Substitutions in a minibinder against ribosomal protein uL24c

The target was large ribosomal subunit protein uL24c from the PX clade.

Target sequence: MEKKRRLKKGDEVKIISGAYKGEFGIIKKVLTKSNKIIVNSINIKVKHIKPSRISQTGNIKRFEFPIHISNVSLRKGVENS

Starting binder sequence: SEEERRIYEEARRIIEELIYRYLEEEEVDEDLEEEVDNALVEFYFEAFEKDMDDLLEYVFDRMEEFERLKAEKRRRQ

Predicted structure:
Amino acid sequence: MEKKRRLKKGDEVKIISGAYKGEFGIIKKVLTKSNKIIVNSINIKVKHIKPSRISQTGNIKRFEFPIHISNVSLRKGVENS
Amino acid sequence: SEEERRIYEEARRIIEELIYRYLEEEEVDEDLEEEVDNALVEFYFEAFEKDMDDLLEYVFDRMEEFERLKAEKRRRQ
């Protein structure tokens, strides 16, 4: 069994559990204090920003919510460096 | 950095004050909910753009907590 290596920005990972199981993505950011990562296009949350007095049109904001490193594995065959 | 620390402390002050105001009201104030969510999203983008991990983790924590607080307030109505 391949041991988990330190994950870093740019690594490709597979989501191995949770709602996104089976999906692949590239790490955008590593949050080492909480053992979480932000993976490109994975776990996207959408916030609909309602109109304010200044703007009658709402805005839609999209951002990748972090996931715990235990939910991913490095994609095999990719050298980390 | 000193600039990043100032930004972090400002974000905490703004978000904590907005959430405090939200919790002071018994009724759901949808305009204030939007104000809190807007501030969280704006600080999320700033933290991500400036590579400020501490702020980013703070903002995610507050986003989750505020969703719980909104749901709780609506149950009491």
């Amino acid at each position: 069994m391949e041991k988990k290596r330190r994950l870093k920005k740019g690594d490709e990972v597979k989501i191995i559990s949770g709602a996104y199981k089976g999906e692949f993505g590239i790490i955008k950011k590593v949050l080492t204090k909480s053992n979480k990562i932000i993976v490109n296009s994975i776990n996207i949350k959408v916030k609909h920003i309602k109109p304010s007095r200044i703007s009658q049109t709402g805005n839609i904001k999209r951002f990748e919510f972090p996931i715990h490193i235990s939910n991913v594995s490095l994609r095999k065959g990719v050298e980390n460096s | 950095s000193e600039e990043e620390r100032r930004i972090y402390e400002e974000a905490r002050r703004i978000i904590e004050e907005l959430i405090y105001r939200y919790l002071e009201e018994e009724e759901v104030d949808e305009d204030l909910e939007e104000e809190v969510d807007n501030a969280l999203v704006e600080f999320y983008f700033e933290a991500f753009e400036k590579d400020m991990d501490d702020l980013l983790e703070y903002v995610f924590d507050r986003m989750e907590e505020f969703e719980r607080l909104k749901a709780e307030k609506r149950r009491r109505q």

All structures and changes in binding described here were computational predictions, not measurements.

The first step made p.Asp51Glu and p.Leu56Lys in the binder. Asp51, in a loop, had formed a salt bridge with target Lys29, while Leu56, in helix 3, lay against target Lys29 and Leu31. The modelled interface deteriorated sharply. No reliable binding arrangement emerged, possibly because Lys56 replaced a hydrophobic contact with a positive charge beside a target lysine.

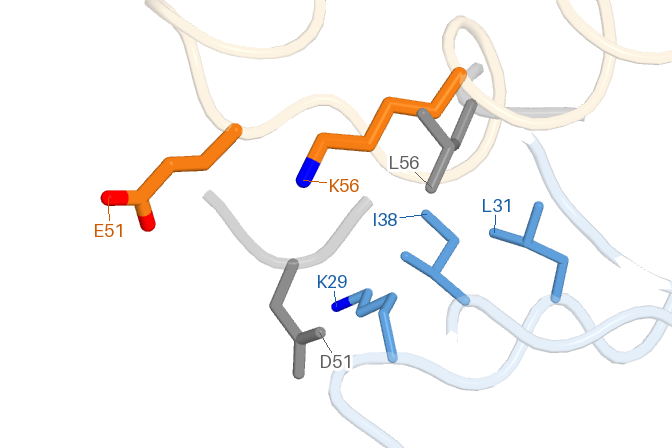
Close-up of p.Leu56Lys and p.Asp51Glu near Lys29, Leu31 and Ile38, with old side chains gray, new ones orange and target residues blue. Throughout, dashed lines are the polar contacts of just the one model drawn; the text goes by what most predictions agree on, which may be fewer bonds.

Next came p.Asn38Thr, at a helix 2 residue that rested on target Ile49. The modelled interface improved greatly, and this design became the incumbent. Thr38 kept that contact and hydrogen bonded to the backbone of target Lys50. Elsewhere, binder Asp31 paired with target Lys50 and binder Glu42 reached target Ile54, although binder Asp54 lost its salt bridge to target Lys33. Threonine probably suited the site by offering a methyl group to the isoleucine and a hydroxyl to the backbone.

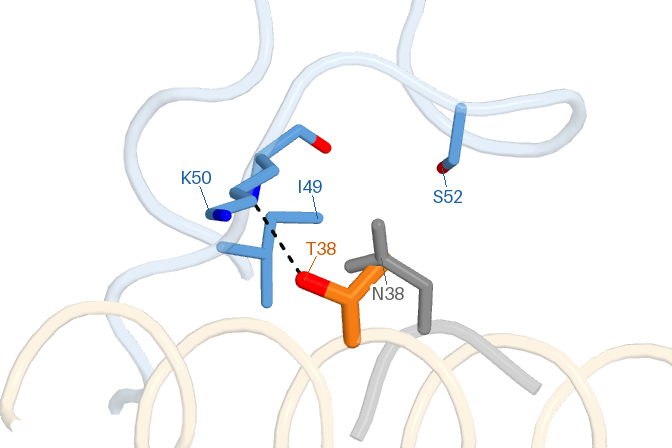
p.Asn38Thr beside target Ile49, Lys50 and Ser52.

The third step combined p.Glu34Arg in helix 2 with p.Phe60Leu in helix 3. Glu34 had touched target Lys50, and Phe60 target Leu31, Ile38, Phe65 and Pro66. The modelled interface improved, so both joined Thr38 in the incumbent. Arg34 extended across target His48 and Lys50, while Leu60 retained only Phe65 and Pro66. Binder Phe45 gained target Phe63, and binder Val41 left target Ile49. Longer reach at 34 or an easier fit at 60 may have helped, but neither was tested alone.

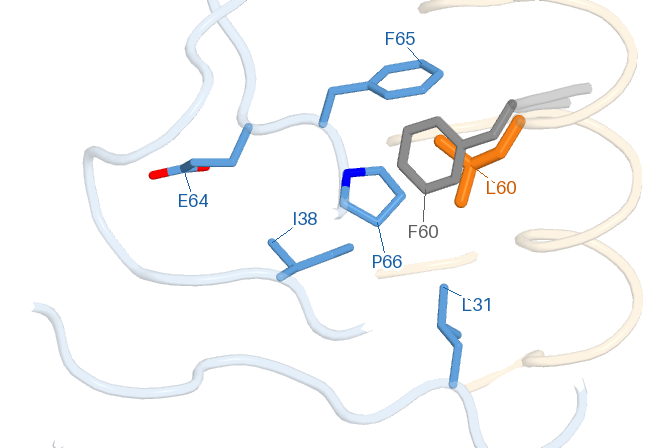
p.Phe60Leu with target Leu31, Ile38, Glu64, Phe65 and Pro66.

Two helix 3 leucines were then replaced through p.Leu56Lys and p.Leu60Glu. The first had contacted target Lys29 and Leu31, the second target Phe65 and Pro66. A large deterioration of the modelled interface followed. The binder could not be placed with confidence, plausibly because both substitutions put charges against nonpolar surface.

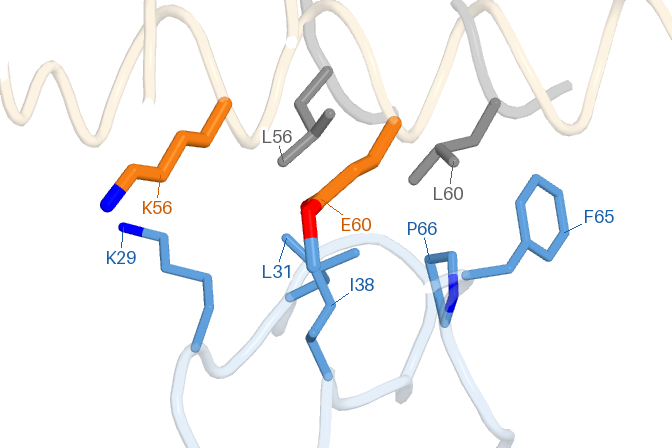
p.Leu60Glu and p.Leu56Lys among target Lys29, Leu31, Ile38, Phe65 and Pro66.

Step five paired p.Tyr44Phe with p.Glu64Gln. Tyr44, in helix 2, had leaned on target Phe63 and hydrogen bonded to the backbone of target Glu64; the binder's own Glu64 touched target Phe65. The modelled interface deteriorated. Gln64 kept its contact, and Phe44 met target Ile38 and Phe63 but had no hydroxyl for the hydrogen bond. That loss was a likely cause, though the removed charge could also have mattered.

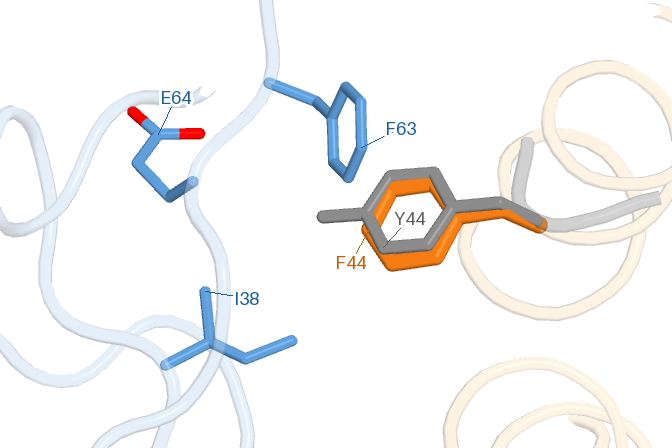
p.Tyr44Phe near target Ile38, Phe63 and Glu64.

The substitution p.Met63Leu altered a helix 3 residue lying against target Phe63 and Phe65. It left the modelled interface essentially unchanged and was not kept. Leucine touched the same rings, suggesting that either hydrophobic side chain could cover them.

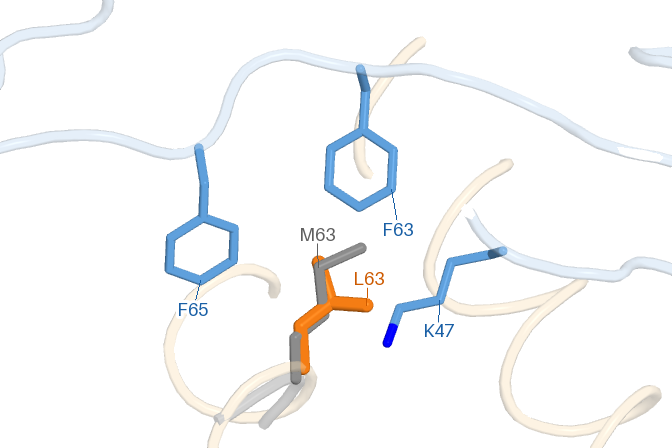
p.Met63Leu with target Lys47, Phe63 and Phe65.

In helix 2, p.Thr38Glu accompanied p.Glu42Leu. Thr38 had engaged target Ile49 and the Lys50 backbone, and Glu42 target Ile54. Here the modelled interface deteriorated markedly. Glu38 preserved the threonine's contacts, hydrogen bond included, but Leu42 found no steady partner. Binder Asp31 and Arg34 also parted from target Lys50 and His48, respectively, so the longer glutamate may have unsettled its neighbors.

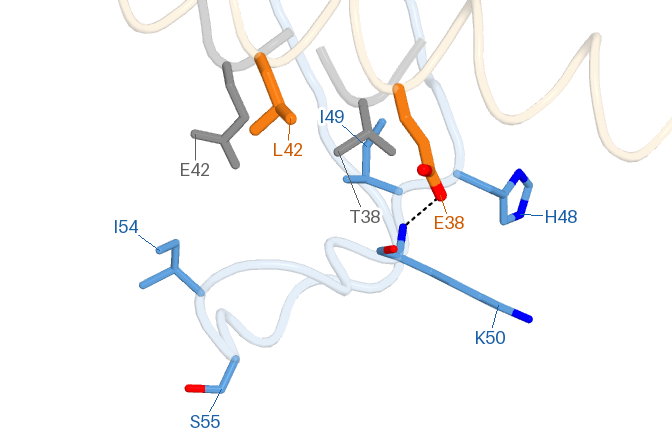
p.Thr38Glu and p.Glu42Leu beside target His48, Ile49, Lys50, Ile54 and Ser55.

The eighth step introduced p.Glu42Ser and p.Glu57Ala. Glu42 had rested on target Ile54, while Glu57, in helix 3, lay along target Leu31 and hydrogen bonded to target Ser34. The modelled interface deteriorated substantially. Ser42 only grazed Ile54, Ala57 made no lasting contact, and binder Asp31 lost its salt bridge, although binder Met63 reached target Lys47. The shorter side chains probably could not span the gap.

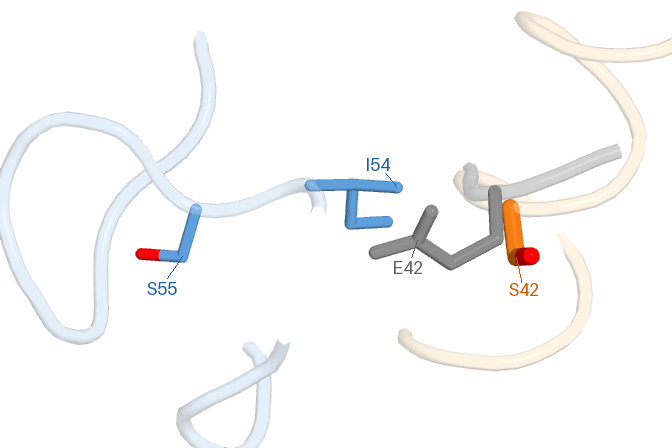
p.Glu42Ser near target Ile54 and Ser55.

After that, p.Arg34Gln and p.Glu57Asp were tried together. Arg34 had covered target His48 and Lys50, and Glu57 had met target Leu31 and Ser34. There was no appreciable change in the modelled interface, and the incumbent stayed. Gln34 touched only Lys50, binder Val41 regained target Ile49, and Asp57 preserved both the Leu31 contact and the hydrogen bond. A shorter acid apparently sufficed at 57, and the His48 contact seemed dispensable.

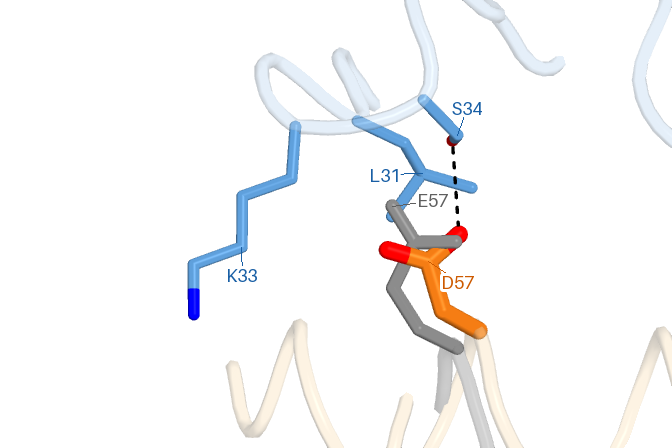
p.Glu57Asp with target Leu31, Lys33 and Ser34.

Step ten comprised p.Glu42Pro, at the contact with target Ile54, and p.Lys70Arg, at a helix 3 lysine near the similarly charged target Lys47. The modelled interface remained about the same, and neither was carried forward. Neither new residue touched the target consistently, while binder Glu35 paired with target Lys50 and Val41 met target Ile49. The Ile54 contact thus appeared expendable, which cast more suspicion on the substitutions at 38 and 57 in steps seven and eight.

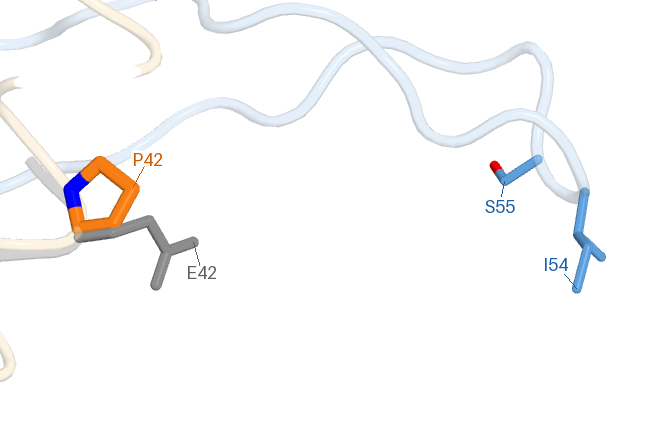
p.Glu42Pro beside target Ile54 and Ser55.

The following pair was p.Arg34His, where arginine had contacted target His48 and Lys50, and p.Glu57Val, where glutamate had engaged target Leu31 and Ser34. This time the modelled interface deteriorated. His34 retained the arginine's partners and binder Val41 picked up target Ile49, but Val57 merely brushed Leu31 and Ser34. Its inability to hydrogen bond to the serine was the likelier explanation.

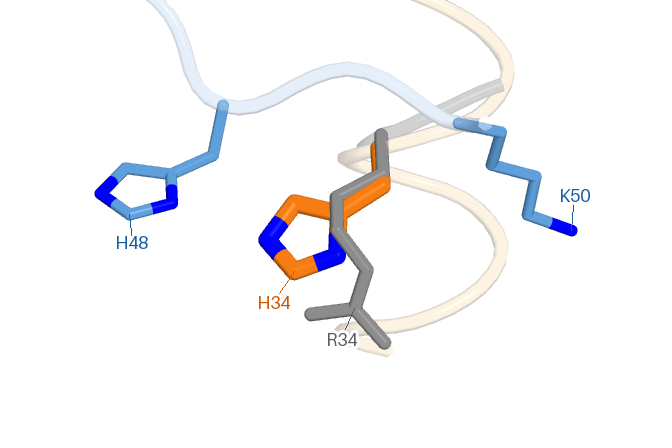
p.Arg34His next to target His48 and Lys50.

Step twelve made p.Phe48Leu and p.Leu60Phe. Phe48, in helix 2, had lain across target Lys28, Lys29 and Ile38, and Leu60 against target Phe65 and Pro66. The result was a deterioration in the modelled interface. Phe60 recovered target Leu31 and Ile38 and binder Met63 touched target Lys47, but Leu48 scarcely reached Ile38 and left both lysines. Losing the broad ring at 48 probably hurt, as might undoing part of step three.

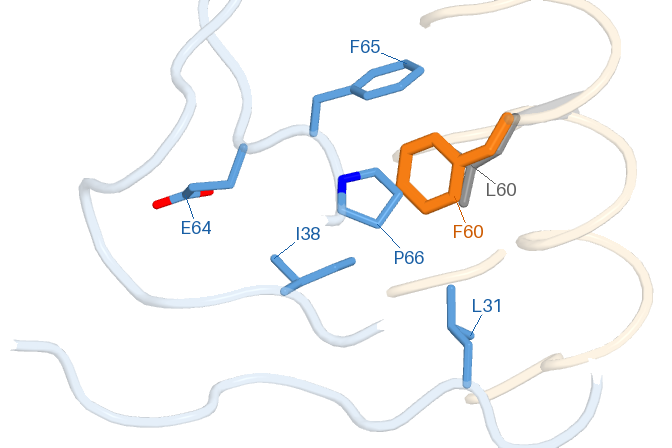
p.Leu60Phe among target Leu31, Ile38, Glu64, Phe65 and Pro66.

Then p.Tyr44Phe was combined with p.Glu57Leu. Tyr44 had engaged target Phe63 and the Glu64 backbone, and Glu57 target Leu31 and Ser34. The modelled interface deteriorated steeply. Phe44 stayed on Phe63 and Leu57 lay against target Leu31 and Lys33, but both hydrogen bonds were gone. Nonpolar contact alone seemed a poor replacement.

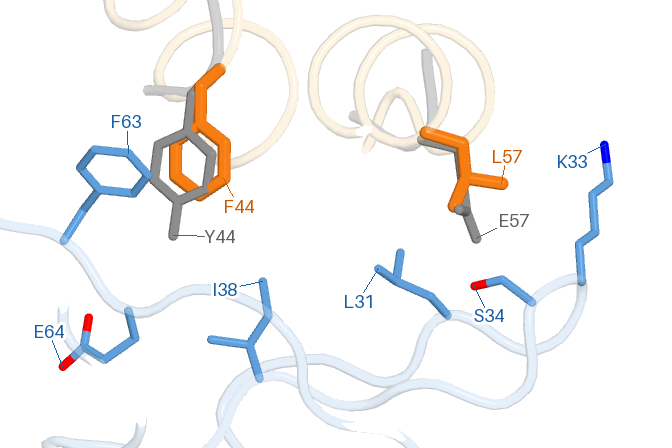
p.Glu57Leu and p.Tyr44Phe with target Leu31, Lys33, Ser34, Ile38, Phe63 and Glu64.

Another step joined p.Leu60Phe to p.Met63Val. Both original residues had touched target Phe65, with Leu60 also on Pro66 and Met63 on Phe63. For this pair the modelled interface deteriorated severely. The prediction gave no trustworthy arrangement of the complex. Since Phe60 had permitted one before, suspicion fell on valine, which is short and less favorable in helices, or on the combination.

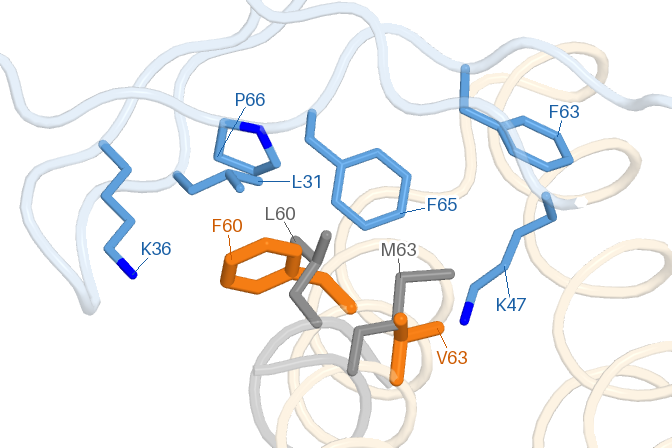
p.Leu60Phe and p.Met63Val near target Leu31, Lys36, Lys47, Phe63, Phe65 and Pro66.

Step fifteen applied p.Thr38Asn and p.Val41Ile in helix 2. Thr38 had held target Ile49 and the Lys50 backbone, while Val41 sat against target Lys47 and Lys61. The modelled interface deteriorated heavily. Ile41 added target Ile49, but Asn38 hardly touched that residue and made no hydrogen bond. Binder Asp31, Arg34 and Glu42 lost their contacts with target Lys50, His48 and Ile54, respectively. This largely mirrored step two, implicating the loss of threonine.

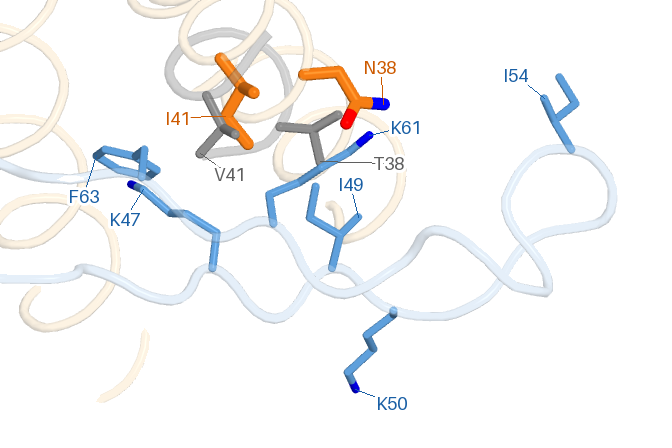
p.Val41Ile and p.Thr38Asn with target Lys47, Ile49, Lys50, Ile54, Lys61 and Phe63.

On its own, p.Phe48Asn replaced the ring that covered target Lys28, Lys29 and Ile38. The modelled interface deteriorated by a wide margin. Asn48 made only glancing contact with Lys29 and Ile38. Together with the leucine variant, this suggested that the isoleucine and the lysines' hydrocarbon stems needed a large nonpolar partner.

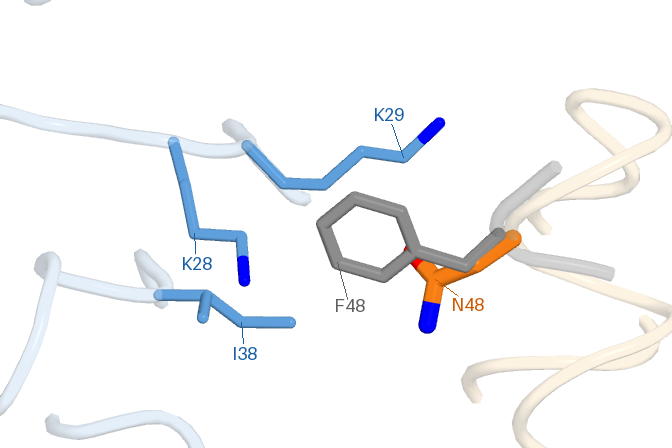
p.Phe48Asn beside target Lys28, Lys29 and Ile38.

Step seventeen brought p.Glu35Asp, at a helix 2 residue just grazing target Lys50, and p.Leu60Asp, at the contact with target Phe65 and Pro66. The modelled interface deteriorated greatly. Asp35 had no stable partner, while Asp60 kept Pro66 and formed a salt bridge with target Lys36 but left Phe65. Binder Tyr44 and Glu57 gained contacts, whereas Arg34 and Val41 lost some and Thr38 lost its hydrogen bond. The new ion pair apparently could not replace hydrophobic cover on Phe65.

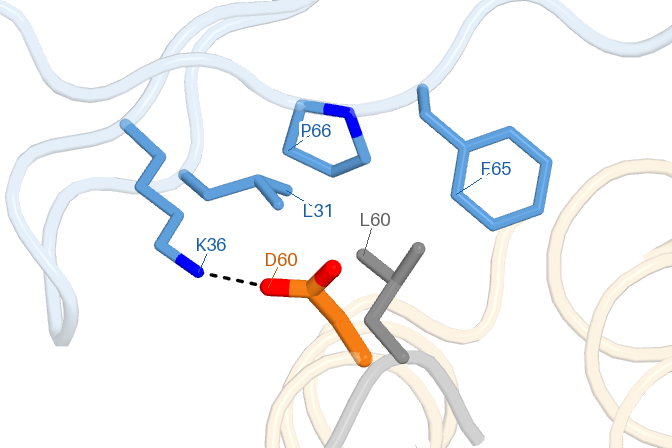
p.Leu60Asp among target Leu31, Lys36, Phe65 and Pro66.

The best design overall was the incumbent from step three, carrying p.Glu34Arg, p.Asn38Thr and p.Phe60Leu. Its modelled interface was confidently predicted and greatly improved over the start.

Final binder sequence: SEEERRIYEEARRIIEELIYRYLEEEEVDEDLEREVDTALVEFYFEAFEKDMDDLLEYVLDRMEEFERLKAEKRRRQ

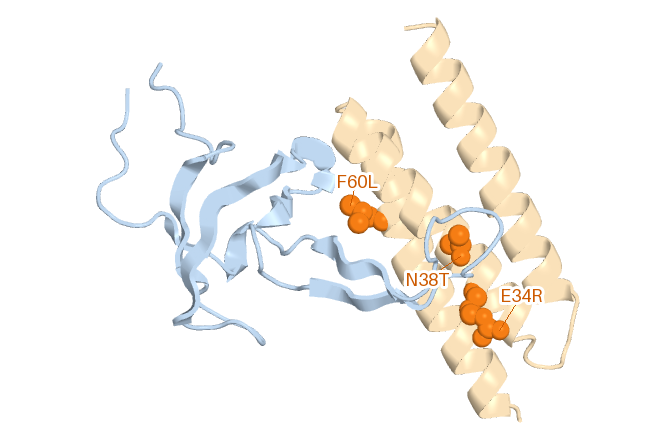
The whole final complex, with the target pale blue, the binder pale orange and side chains differing from the start as orange spheres.

Against this target, the predictions favored hydrophobic contacts supported by well-placed hydrogen bonds. The clearest preferences, each isolated by a single substitution, were binder Thr38 beside target Ile49 and Lys50, and binder Phe48 over target Lys28, Lys29 and Ile38. Paired substitutions pointed to leucine at binder positions 56 and 60, covering target Leu31, Phe65 and Pro66. They also supported binder Tyr44 for the target Glu64 backbone, and glutamate or aspartate at binder position 57 for target Ser34. Methionine or leucine served at 63, while 34, 42 and 70 tolerated some variation.

Binder Asp31, Asp51, Asp53, Asp54 and Glu67 paired with target lysines in the final model, though their individual worth was not established. The predictions argued against charges at binder positions 56 and 60, smaller side chains at 48, valine at 63, and giving up the hydrogen bonds at 38, 44 and 57.